Side-chain changes in a minibinder for a fungal Roadblock/LAMTOR2 protein

The target was a Roadblock/LAMTOR2 domain-containing protein from Agaricomycetes: MTTLASTSSGPSTSTTTPSTDGHATMPAELEQTLSMLSAHRSVLGYILLSRGEQVSIIRHSGVVFEGDQGKKYAAVIRGIVDSVQAGLEEVSGEENEGDSIRFMRIRTKRHELMISPDHRYLLAVLHDPAT

The starting design was a minibinder of 77 residues: DRLREIFENIMYFIFTGKPWAKYGEEPLFERKDKLSKDISIPLRLFRTDEPGVVGVILELTDKGKKTIFPVYVYLNN

Predicted starting complex, target first:
């Protein structure tokens, strides 16, 4: 059984109005979590995406994910996750409850990209495993 | 709550330093996806020696340069 919709709290950028604004729907627990994640010395950055027809970047950290480069990463990461999910479904055949991705680890030349997808969101974290 | 689960999975792998599973010899499935005009991803799925984990080899080709990314996929069951 997965989690339910939880209460919202006023997250990072908009503290003036704790409304249910779409941009201010990040829970405080998520804000603290992302902060702890980016504080870890082996973490080079992260990118949190919304999974719609167009991928949009909700939050990011680290130079690697800034600007146009971040947009390229977002598109590629979303594409990889979608491709892997589609492949899993084809291998399962007509299985009603085919396997789904809980977590992905992508090994790069010097780093590791960790992706935790959800049907609404996708968090990708780049870290240096050598530390 | 689902975001908390995502975070916990990531922190688990960062803190434990879990070793990489070993790929099987033959792919279970092959196909090729196109992400952009110049970028395509050959997708090959492999069984691994760790239960609940499948291997994926991604091969990005950009302007004739090929980069291979081993991917490990942890499945829900």
């Amino acid at each position: 059984m997965t989690t339910l919709a939880s209460t919202s709290s006023g997250p990072s950028t908009s503290t003036t109005t704790p409304s249910t604004d779409g941009h201010a729907t990040m829970p405080a627990e998520l804000e603290q979590t992302l902060s702890m994640l980016s504080a870890h010395r082996s973490v080079l950055g992260y990118i949190l995406l919304s999974r719609g027809e167009q991928v949009s970047i909700i939050r990011h950290s680290g130079v690697v994910f800034e600007g146009d480069q971040g947009k390229k990463y977002a598109a590629v990461i979303r594409g990889i996750v979608d491709s892997v999910q589609a492949g899993l479904e084809e291998v399962s055949g007509e299985e009603n409850e085919g396997d789904s991705i809980r977590f992905m680890r992508i090994r790069t030349k010097r780093h590791e990209l960790m992706i935790s997808p959800d049907h609404r969101y996708l968090l990708a974290v780049l870290h240096d495993p050598a530390t | 709550d689902r975001l908390r689960e995502i975070f916990e999975n990531i922190m688990y792998f960062i803190f434990t330093g879990k070793p990489w599973a070993k790929y099987g010899e033959e792919p279970l499935f092959e196909r090729k996806d196109k992400l952009s005009k110049d970028i395509s991803i050959p997708l090959r799925l492999f069984r691994t020696d760790e239960p609940g984990v499948v291997g994926v080899i991604l091969e990005l080709t950009d302007k004739g340069k090929k980069t291979i990314f081993p991917v490990y996929v942890y499945l829900n069951n």

The site spanned helices and strands of the target. The binder's helix lay across target residues including Leu30, Phe103, Met114 and Leu123. Its fourth strand paired with the target strand running from Arg102 to Arg107, while its other strands faced the target helix bearing Ile80, Val84 and Gly87. All structures and binding outcomes described here were computed, not measured.

Each variant was compared with the baseline, meaning the best design up to that point. Mutations always refer to the binder.

Leu45Phe enlarged a second-strand residue that rested against target Gly87. The mutation was expected to help, and it entered the baseline. Phe45 kept that contact and also reached target Val84 and Leu88. Glycine leaves a hollow on a helix surface, and the ring probably covered this hollow and its nonpolar rim more fully than leucine had.

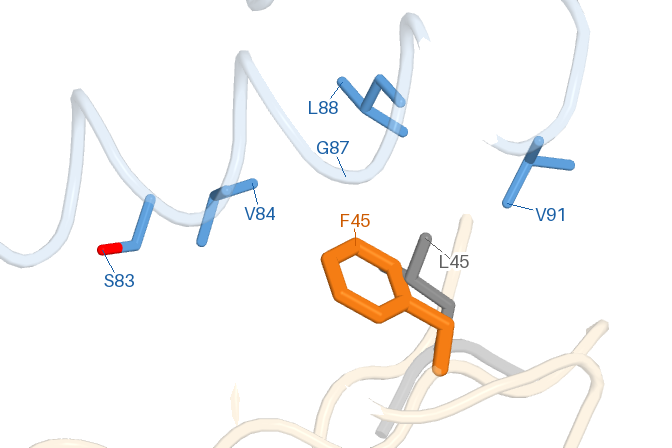
Leu45Phe is shown with the old side chain in gray, the new one in orange, and target residues including Val84, Gly87 and Leu88 in blue. In every panel, a dashed line is a polar contact in that particular model; the discussion ignores those that don't recur across predictions.

Phe13Trp/Leu58Phe/Leu75Pro altered the helix and the third and fourth strands. Phe13 had touched target Phe103 and Arg105, Leu58 target Ile80, and Leu75 target Leu88. Together the mutations were expected to hurt, and none was kept. Both new rings retained the old partners, and Phe58 added target Ile106, but Pro75 only grazed the target. Proline fits poorly in most strands, although the larger rings may have shared the blame.

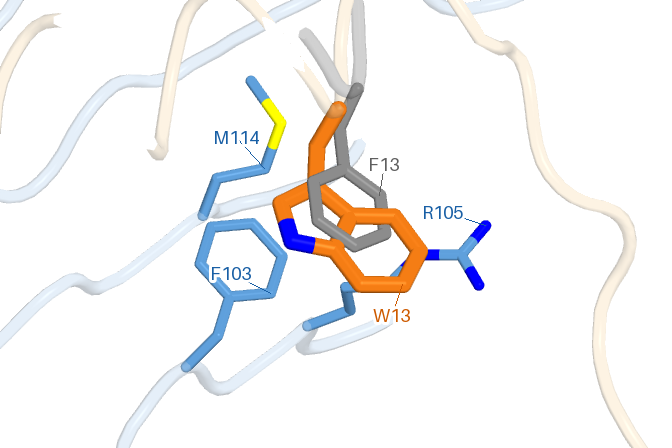
Phe13Trp is shown beside target Phe103, Arg105 and Met114.

Phe69Tyr added a hydroxyl to a fourth-strand ring lying against target Ile106 and Thr108. It was expected to make little difference, so the baseline stood. Tyrosine touched the same residues, suggesting that the ring common to both side chains did the work.

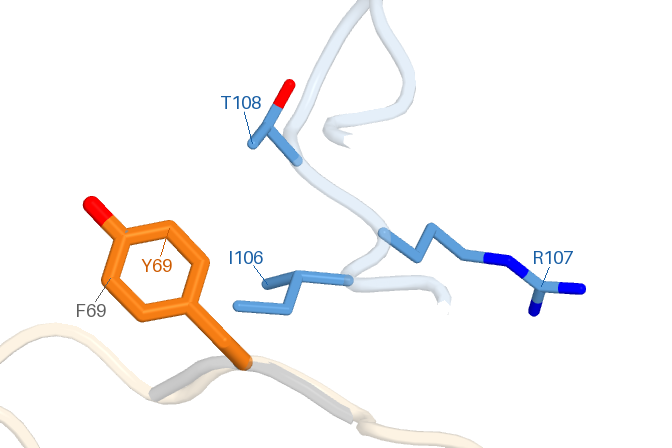
Phe69Tyr is shown with target Ile106, Arg107 and Thr108.

Asp1Gln/Phe69Tyr/Tyr72Asp combined that substitution with changes at the N terminus, which had no steady partner, and at fourth-strand Tyr72, whose backbone bonded to that of target Arg105. This variant was expected to help, and all three mutations were carried forward. Asp72 kept the backbone bond and added a salt bridge to Arg105, which lost its contacts with binder Phe13 and Tyr74. Since Gln1 remained free and Phe69Tyr alone had been neutral, the charge pair was the likeliest explanation, though it was not tested separately.

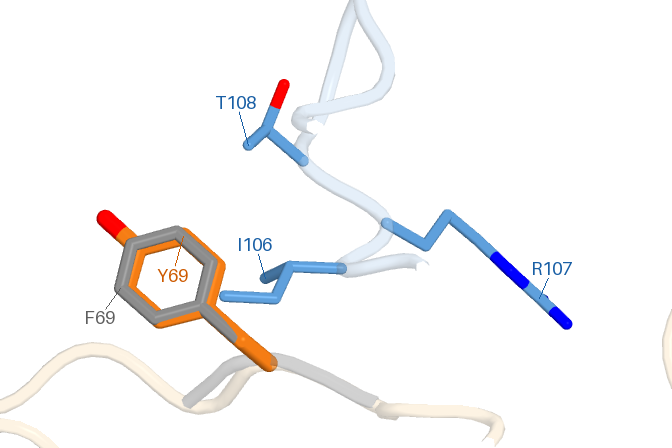
Phe69Tyr, one mutation of this variant, appears with target Ile106, Arg107 and Thr108.

Arg31Tyr replaced a first-strand arginine that lay over target Ala86 and Gly87 and formed a salt bridge with Glu90. The exchange was expected to hurt and was dropped. Tyrosine still touched all these residues, but a neutral ring cannot pair with a carboxylate's charge, which probably accounted for the loss.

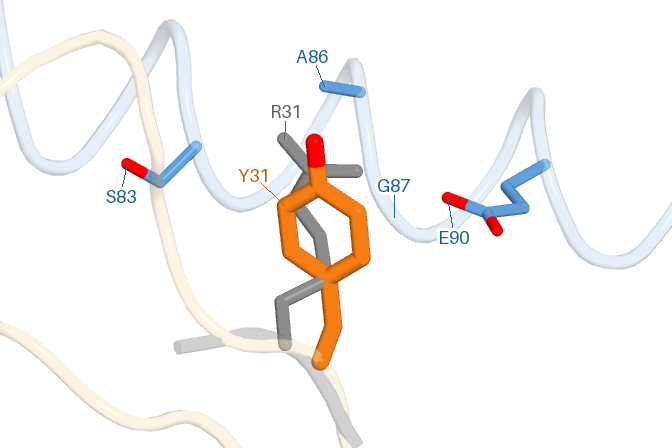
Arg31Tyr is shown against target Ser83, Ala86, Gly87 and Glu90.

In the second strand, Leu43Ser shortened a side chain that covered target Ser83 and Val84. Leucine was retained, because the mutation was expected to hurt. Serine scarcely reached Ser83 and no longer met Val84, so it was presumably too small and polar for this face of the target helix.

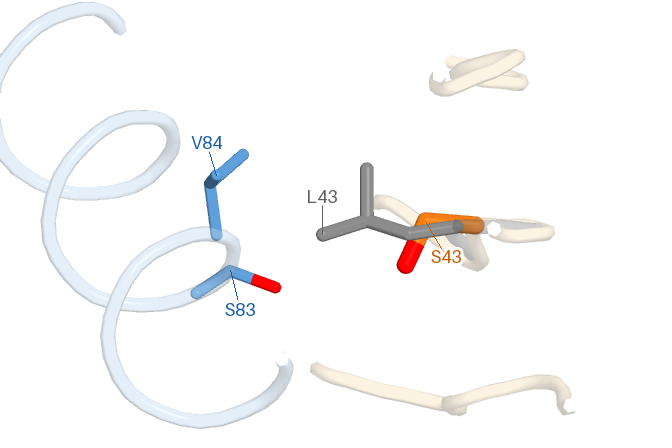
Leu43Ser is shown next to target Ser83 and Val84.

Arg2Ser changed the start of the binder helix, where arginine leaned on target Asp118. It was expected to help greatly and joined the baseline. Ser2 formed a hydrogen bond with Asp118, and binder Ile14 gained contact with target His40. A short side chain gives up little freedom in making such a bond, which may have contributed, but the contacts did not fully explain so large a gain.

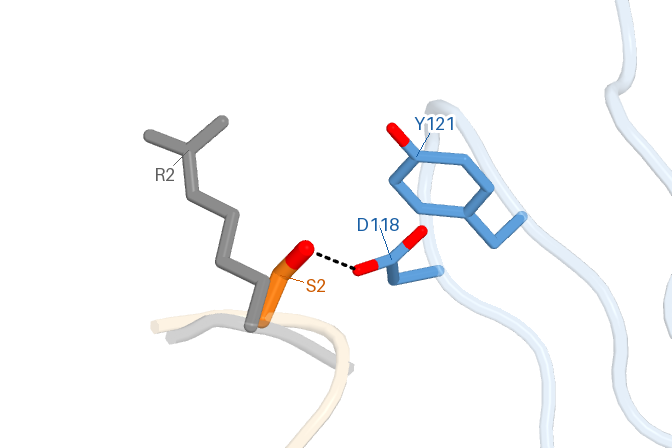
Arg2Ser is shown near target Asp118 and Tyr121.

Leu58Asn put an amide in the third strand, where leucine met target Ile80. This was expected to hurt badly, and it was rejected. Asn58 still touched Ile80, so proximity alone was not enough. Burying an amide against a hydrocarbon costs it its hydrogen bonds to water, a likely source of the penalty. Contacts also shifted along the binder helix, where Arg4 lost its salt bridge to target Glu29.

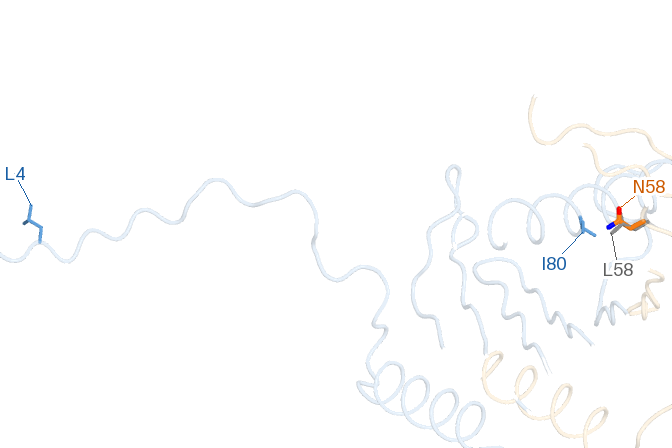
Leu58Asn is shown with target Leu4 and Ile80.

Tyr12Phe/Phe29Leu/Arg31Phe changed a helix residue that brushed target Arg102, together with two first-strand residues. Phe29 had covered target Gly87, Glu90 and Val91, and Arg31 had paired with Glu90. The set was expected to hurt and was discarded. Phe12 had no steady partner, Leu29 kept the old contacts, and Phe31 lacked the salt bridge. The parallel with Arg31Tyr pointed to the missing charge without clearing the other mutations.

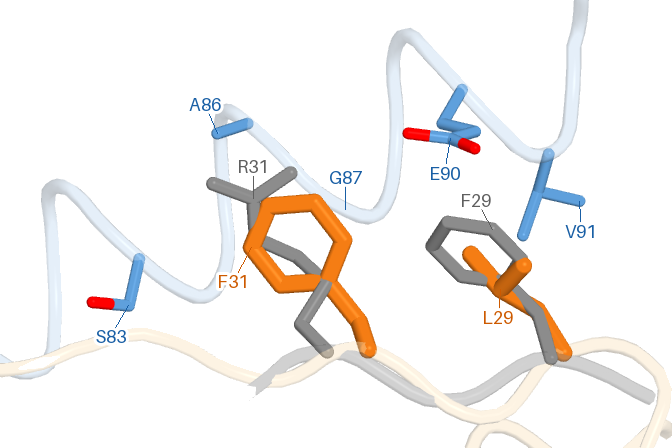
Arg31Phe and Phe29Leu are shown along target Ala86, Gly87, Glu90 and Val91.

Ile14Tyr/Val54Ser/Val73Leu involved the helix and the third and fourth strands. Ile14 had touched target His40, Met114 and His127; Val54, target Leu88; and Val73, target Val84, Ile101 and Met104. The combination was expected neither to help nor to hurt, and was not adopted. Tyr14 added hydrogen bonds to target His40 and Ser42, Ser54 lost contact, and Leu73 traded Met104 for Leu88. Gains and losses may have cancelled, or each may have been small.

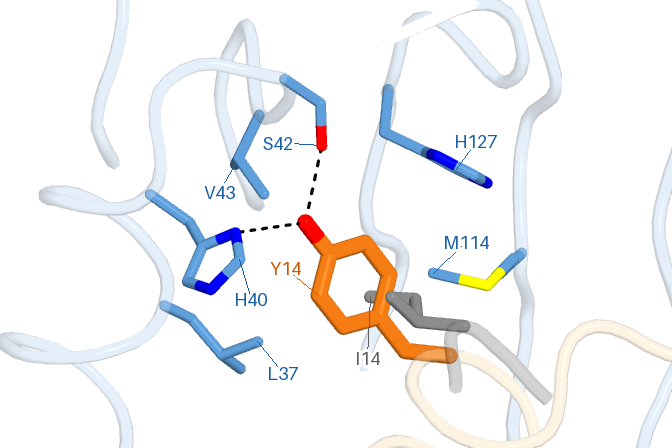
Ile14Tyr is shown among target His40, Ser42, Val43, Met114 and His127.

Ile6Ala trimmed a helix residue nestled among target Ser116, Pro117, Asp118, Tyr121 and Leu123. The truncation was expected to hurt, leaving the baseline unchanged. Alanine made only glancing contact with Ser116 and Leu123, and neighboring binder Phe7 lost target Leu30, Leu34 and Leu123. Isoleucine apparently both filled its own pocket and helped seat the next residue.

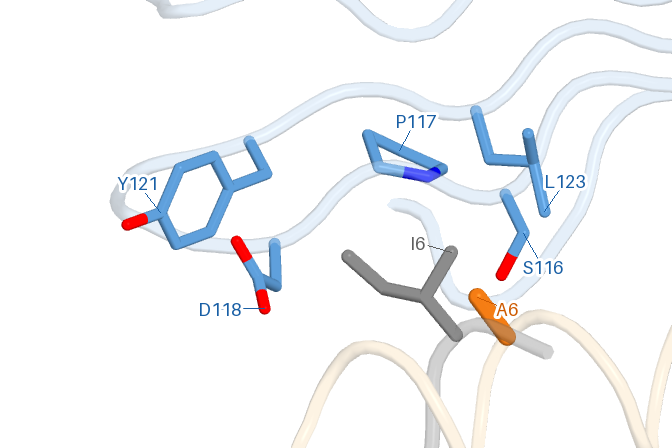
Ile6Ala is shown with target Ser116, Pro117, Asp118, Tyr121 and Leu123.

Arg4Lys/Ile10Trp/Asp62His replaced two charged residues and a nonpolar one. In the helix, Arg4 had paired with target Glu29, and Ile10 had sat among target Phe103, Met114, Ser116, Leu123 and Val125. Third-strand Asp62 had touched target Thr2 and paired with Lys72. The variant was expected to hurt and was set aside. Neither Lys4 nor His62 held a steady contact, while Trp10 gained target Leu37 and lost Ser116. Broken salt bridges, crowding by tryptophan, or both could have been responsible.

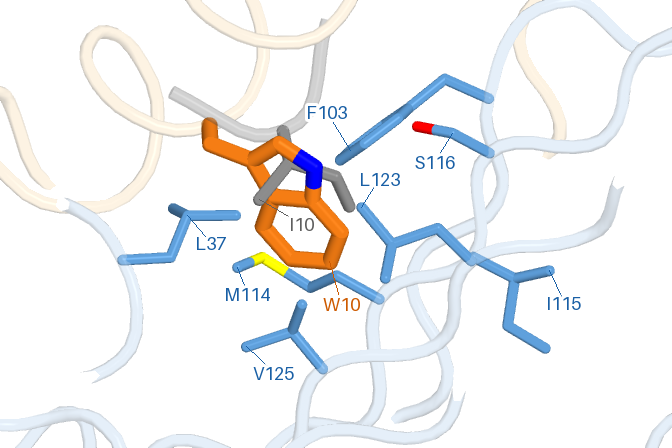
Ile10Trp is shown amid target Leu37, Phe103, Met114, Ser116, Leu123 and Val125.

Tyr69Glu removed a fourth-strand ring that, in this baseline, touched target Leu4, Ile106 and Thr108 and hydrogen-bonded to the Leu4 backbone. Glutamate was expected to hurt, so tyrosine stayed. Glu69 reached target Arg107 without forming a salt bridge and let go of Leu4. Given the earlier similarity of phenylalanine and tyrosine, the position seemed to prefer an aromatic ring to a charge.

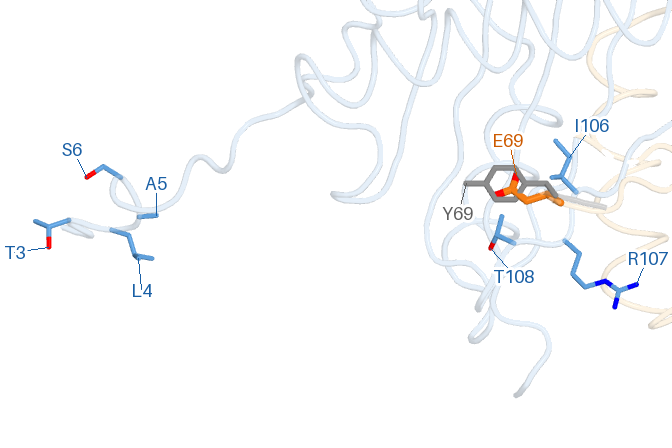
Tyr69Glu is shown beside target Leu4, Ile106, Arg107 and Thr108.

Phe7Asn altered a helix residue that lay against target Leu30, Thr33, Leu34 and Leu123. The mutation was expected to hurt and was not kept. Asn7 made a hydrogen bond to Thr33 but reached none of the leucines. The polar bond probably could not repay the loss of so much nonpolar packing.

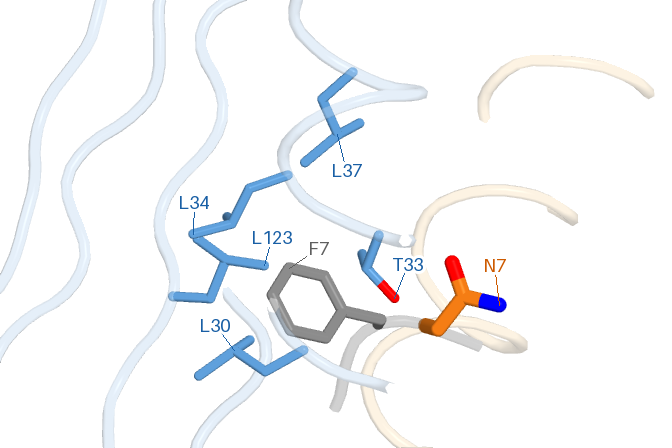
Phe7Asn is shown facing target Leu30, Thr33, Leu34 and Leu123.

Ile6Phe placed a larger side chain where isoleucine had touched target Ser116 through Asp118, Tyr121 and Leu123. It was expected to hurt, and isoleucine remained. Phe6 lost Tyr121 and the backbone hydrogen bond to Ser116, and binder Phe7 again parted from the target's leucines. With smaller and larger residues causing a similar disturbance, the pocket appeared to select for shape as well as nonpolar character.

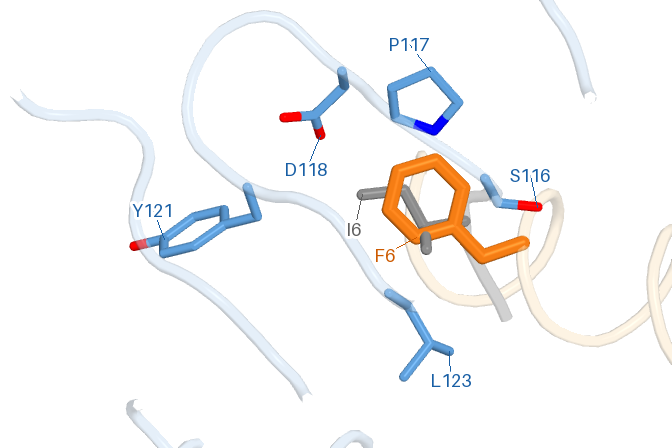
Ile6Phe is shown among target Ser116, Pro117, Asp118, Tyr121 and Leu123.

Leu60Asn changed a third-strand residue that only skimmed target Thr2. The substitution was expected to hurt and was dropped. Asn60 had no steady partner, binder Asp62 lost its salt bridge to target Lys72, and binder Tyr69 lost target Ile106. Leucine's own contact explained little, but it may have held these neighbors in place.

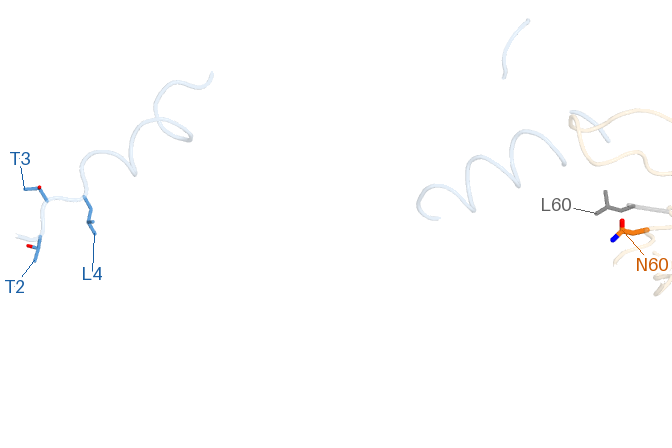
Leu60Asn is shown near target Thr2, Thr3 and Leu4.

Phe7Met/Phe29His/Pro70Val exchanged the helix ring lying among the target's leucines, the first-strand ring over target Gly87, Glu90 and Val91, and a fourth-strand proline touching target Arg107. Little net effect was expected, and the baseline was retained. Met7 preserved the phenylalanine's contacts, His29 hydrogen-bonded to Glu90 but left Gly87, and Val70 kept the backbone bond to Arg107. Set beside Phe7Asn, this suggested that position 7 needed nonpolar bulk more than a ring, although the accompanying mutations could have masked a cost.

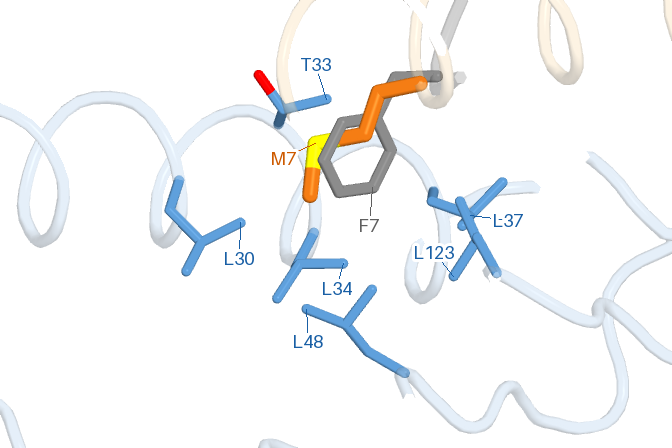
Phe7Met is shown with target Leu30, Thr33, Leu34 and Leu123.

Ile39Thr/Leu43Phe/Val71Lys changed a loop residue lightly touching target Lys72 and Val76, the second-strand leucine on target Ser83 and Val84, and a fourth-strand valine on target Met104 and Ile106. These mutations were expected to hurt severely and were rejected. Thr39 lost contact, Phe43 kept its partners, and Lys71 lay among target Ile80, Met104 and Ile106. An unpaired charge in such nonpolar surroundings was a plausible cause, but no variant isolated it.

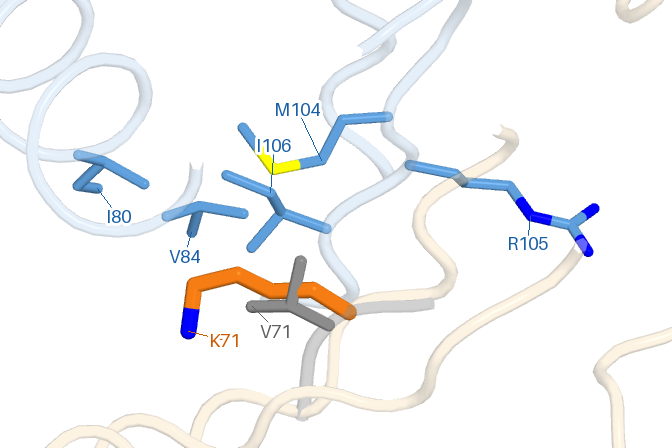
Val71Lys is shown among target Ile80, Val84, Met104 and Ile106.

The best design overall carried Asp1Gln/Arg2Ser/Leu45Phe/Phe69Tyr/Tyr72Asp. It was predicted to be a far better binder than the starting design, and its interface was modelled with confidence.

Its sequence was: QSLREIFENIMYFIFTGKPWAKYGEEPLFERKDKLSKDISIPLRFFRTDEPGVVGVILELTDKGKKTIYPVDVYLNN

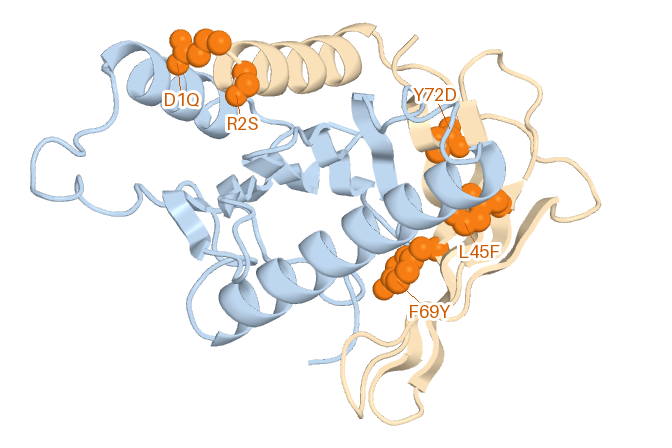
The whole final complex is shown with the target in pale blue, the binder in pale orange, and the side chains that differ from the start as orange spheres.

The predictions favored a binder that paired its fourth strand with the target's backbone and set well-fitted nonpolar side chains on either side. On the binder helix, this meant isoleucine at position 6 and a large nonpolar residue at 7, with Ile10 and Ile14 continuing the surface. On the binder sheet, it meant Leu43 over target Val84, Phe45 over target Gly87, Leu58 against target Ile80, and an aromatic ring at 69 beside target Ile106, with Leu60 probably in support.

Among the binder's polar residues, the predictions favored serine at position 2 for target Asp118, arginine at 31 for target Glu90 and, less certainly, aspartate at 72 for target Arg105. They disfavored alanine or phenylalanine at 6, small polar residues at 7, 43, 60 and especially 58, and glutamate at 69. On the weaker evidence of combined mutations, they also argued against lysine at 71, proline at 75, tryptophan at 10, and giving up the salt bridges to target Glu29 and Lys72.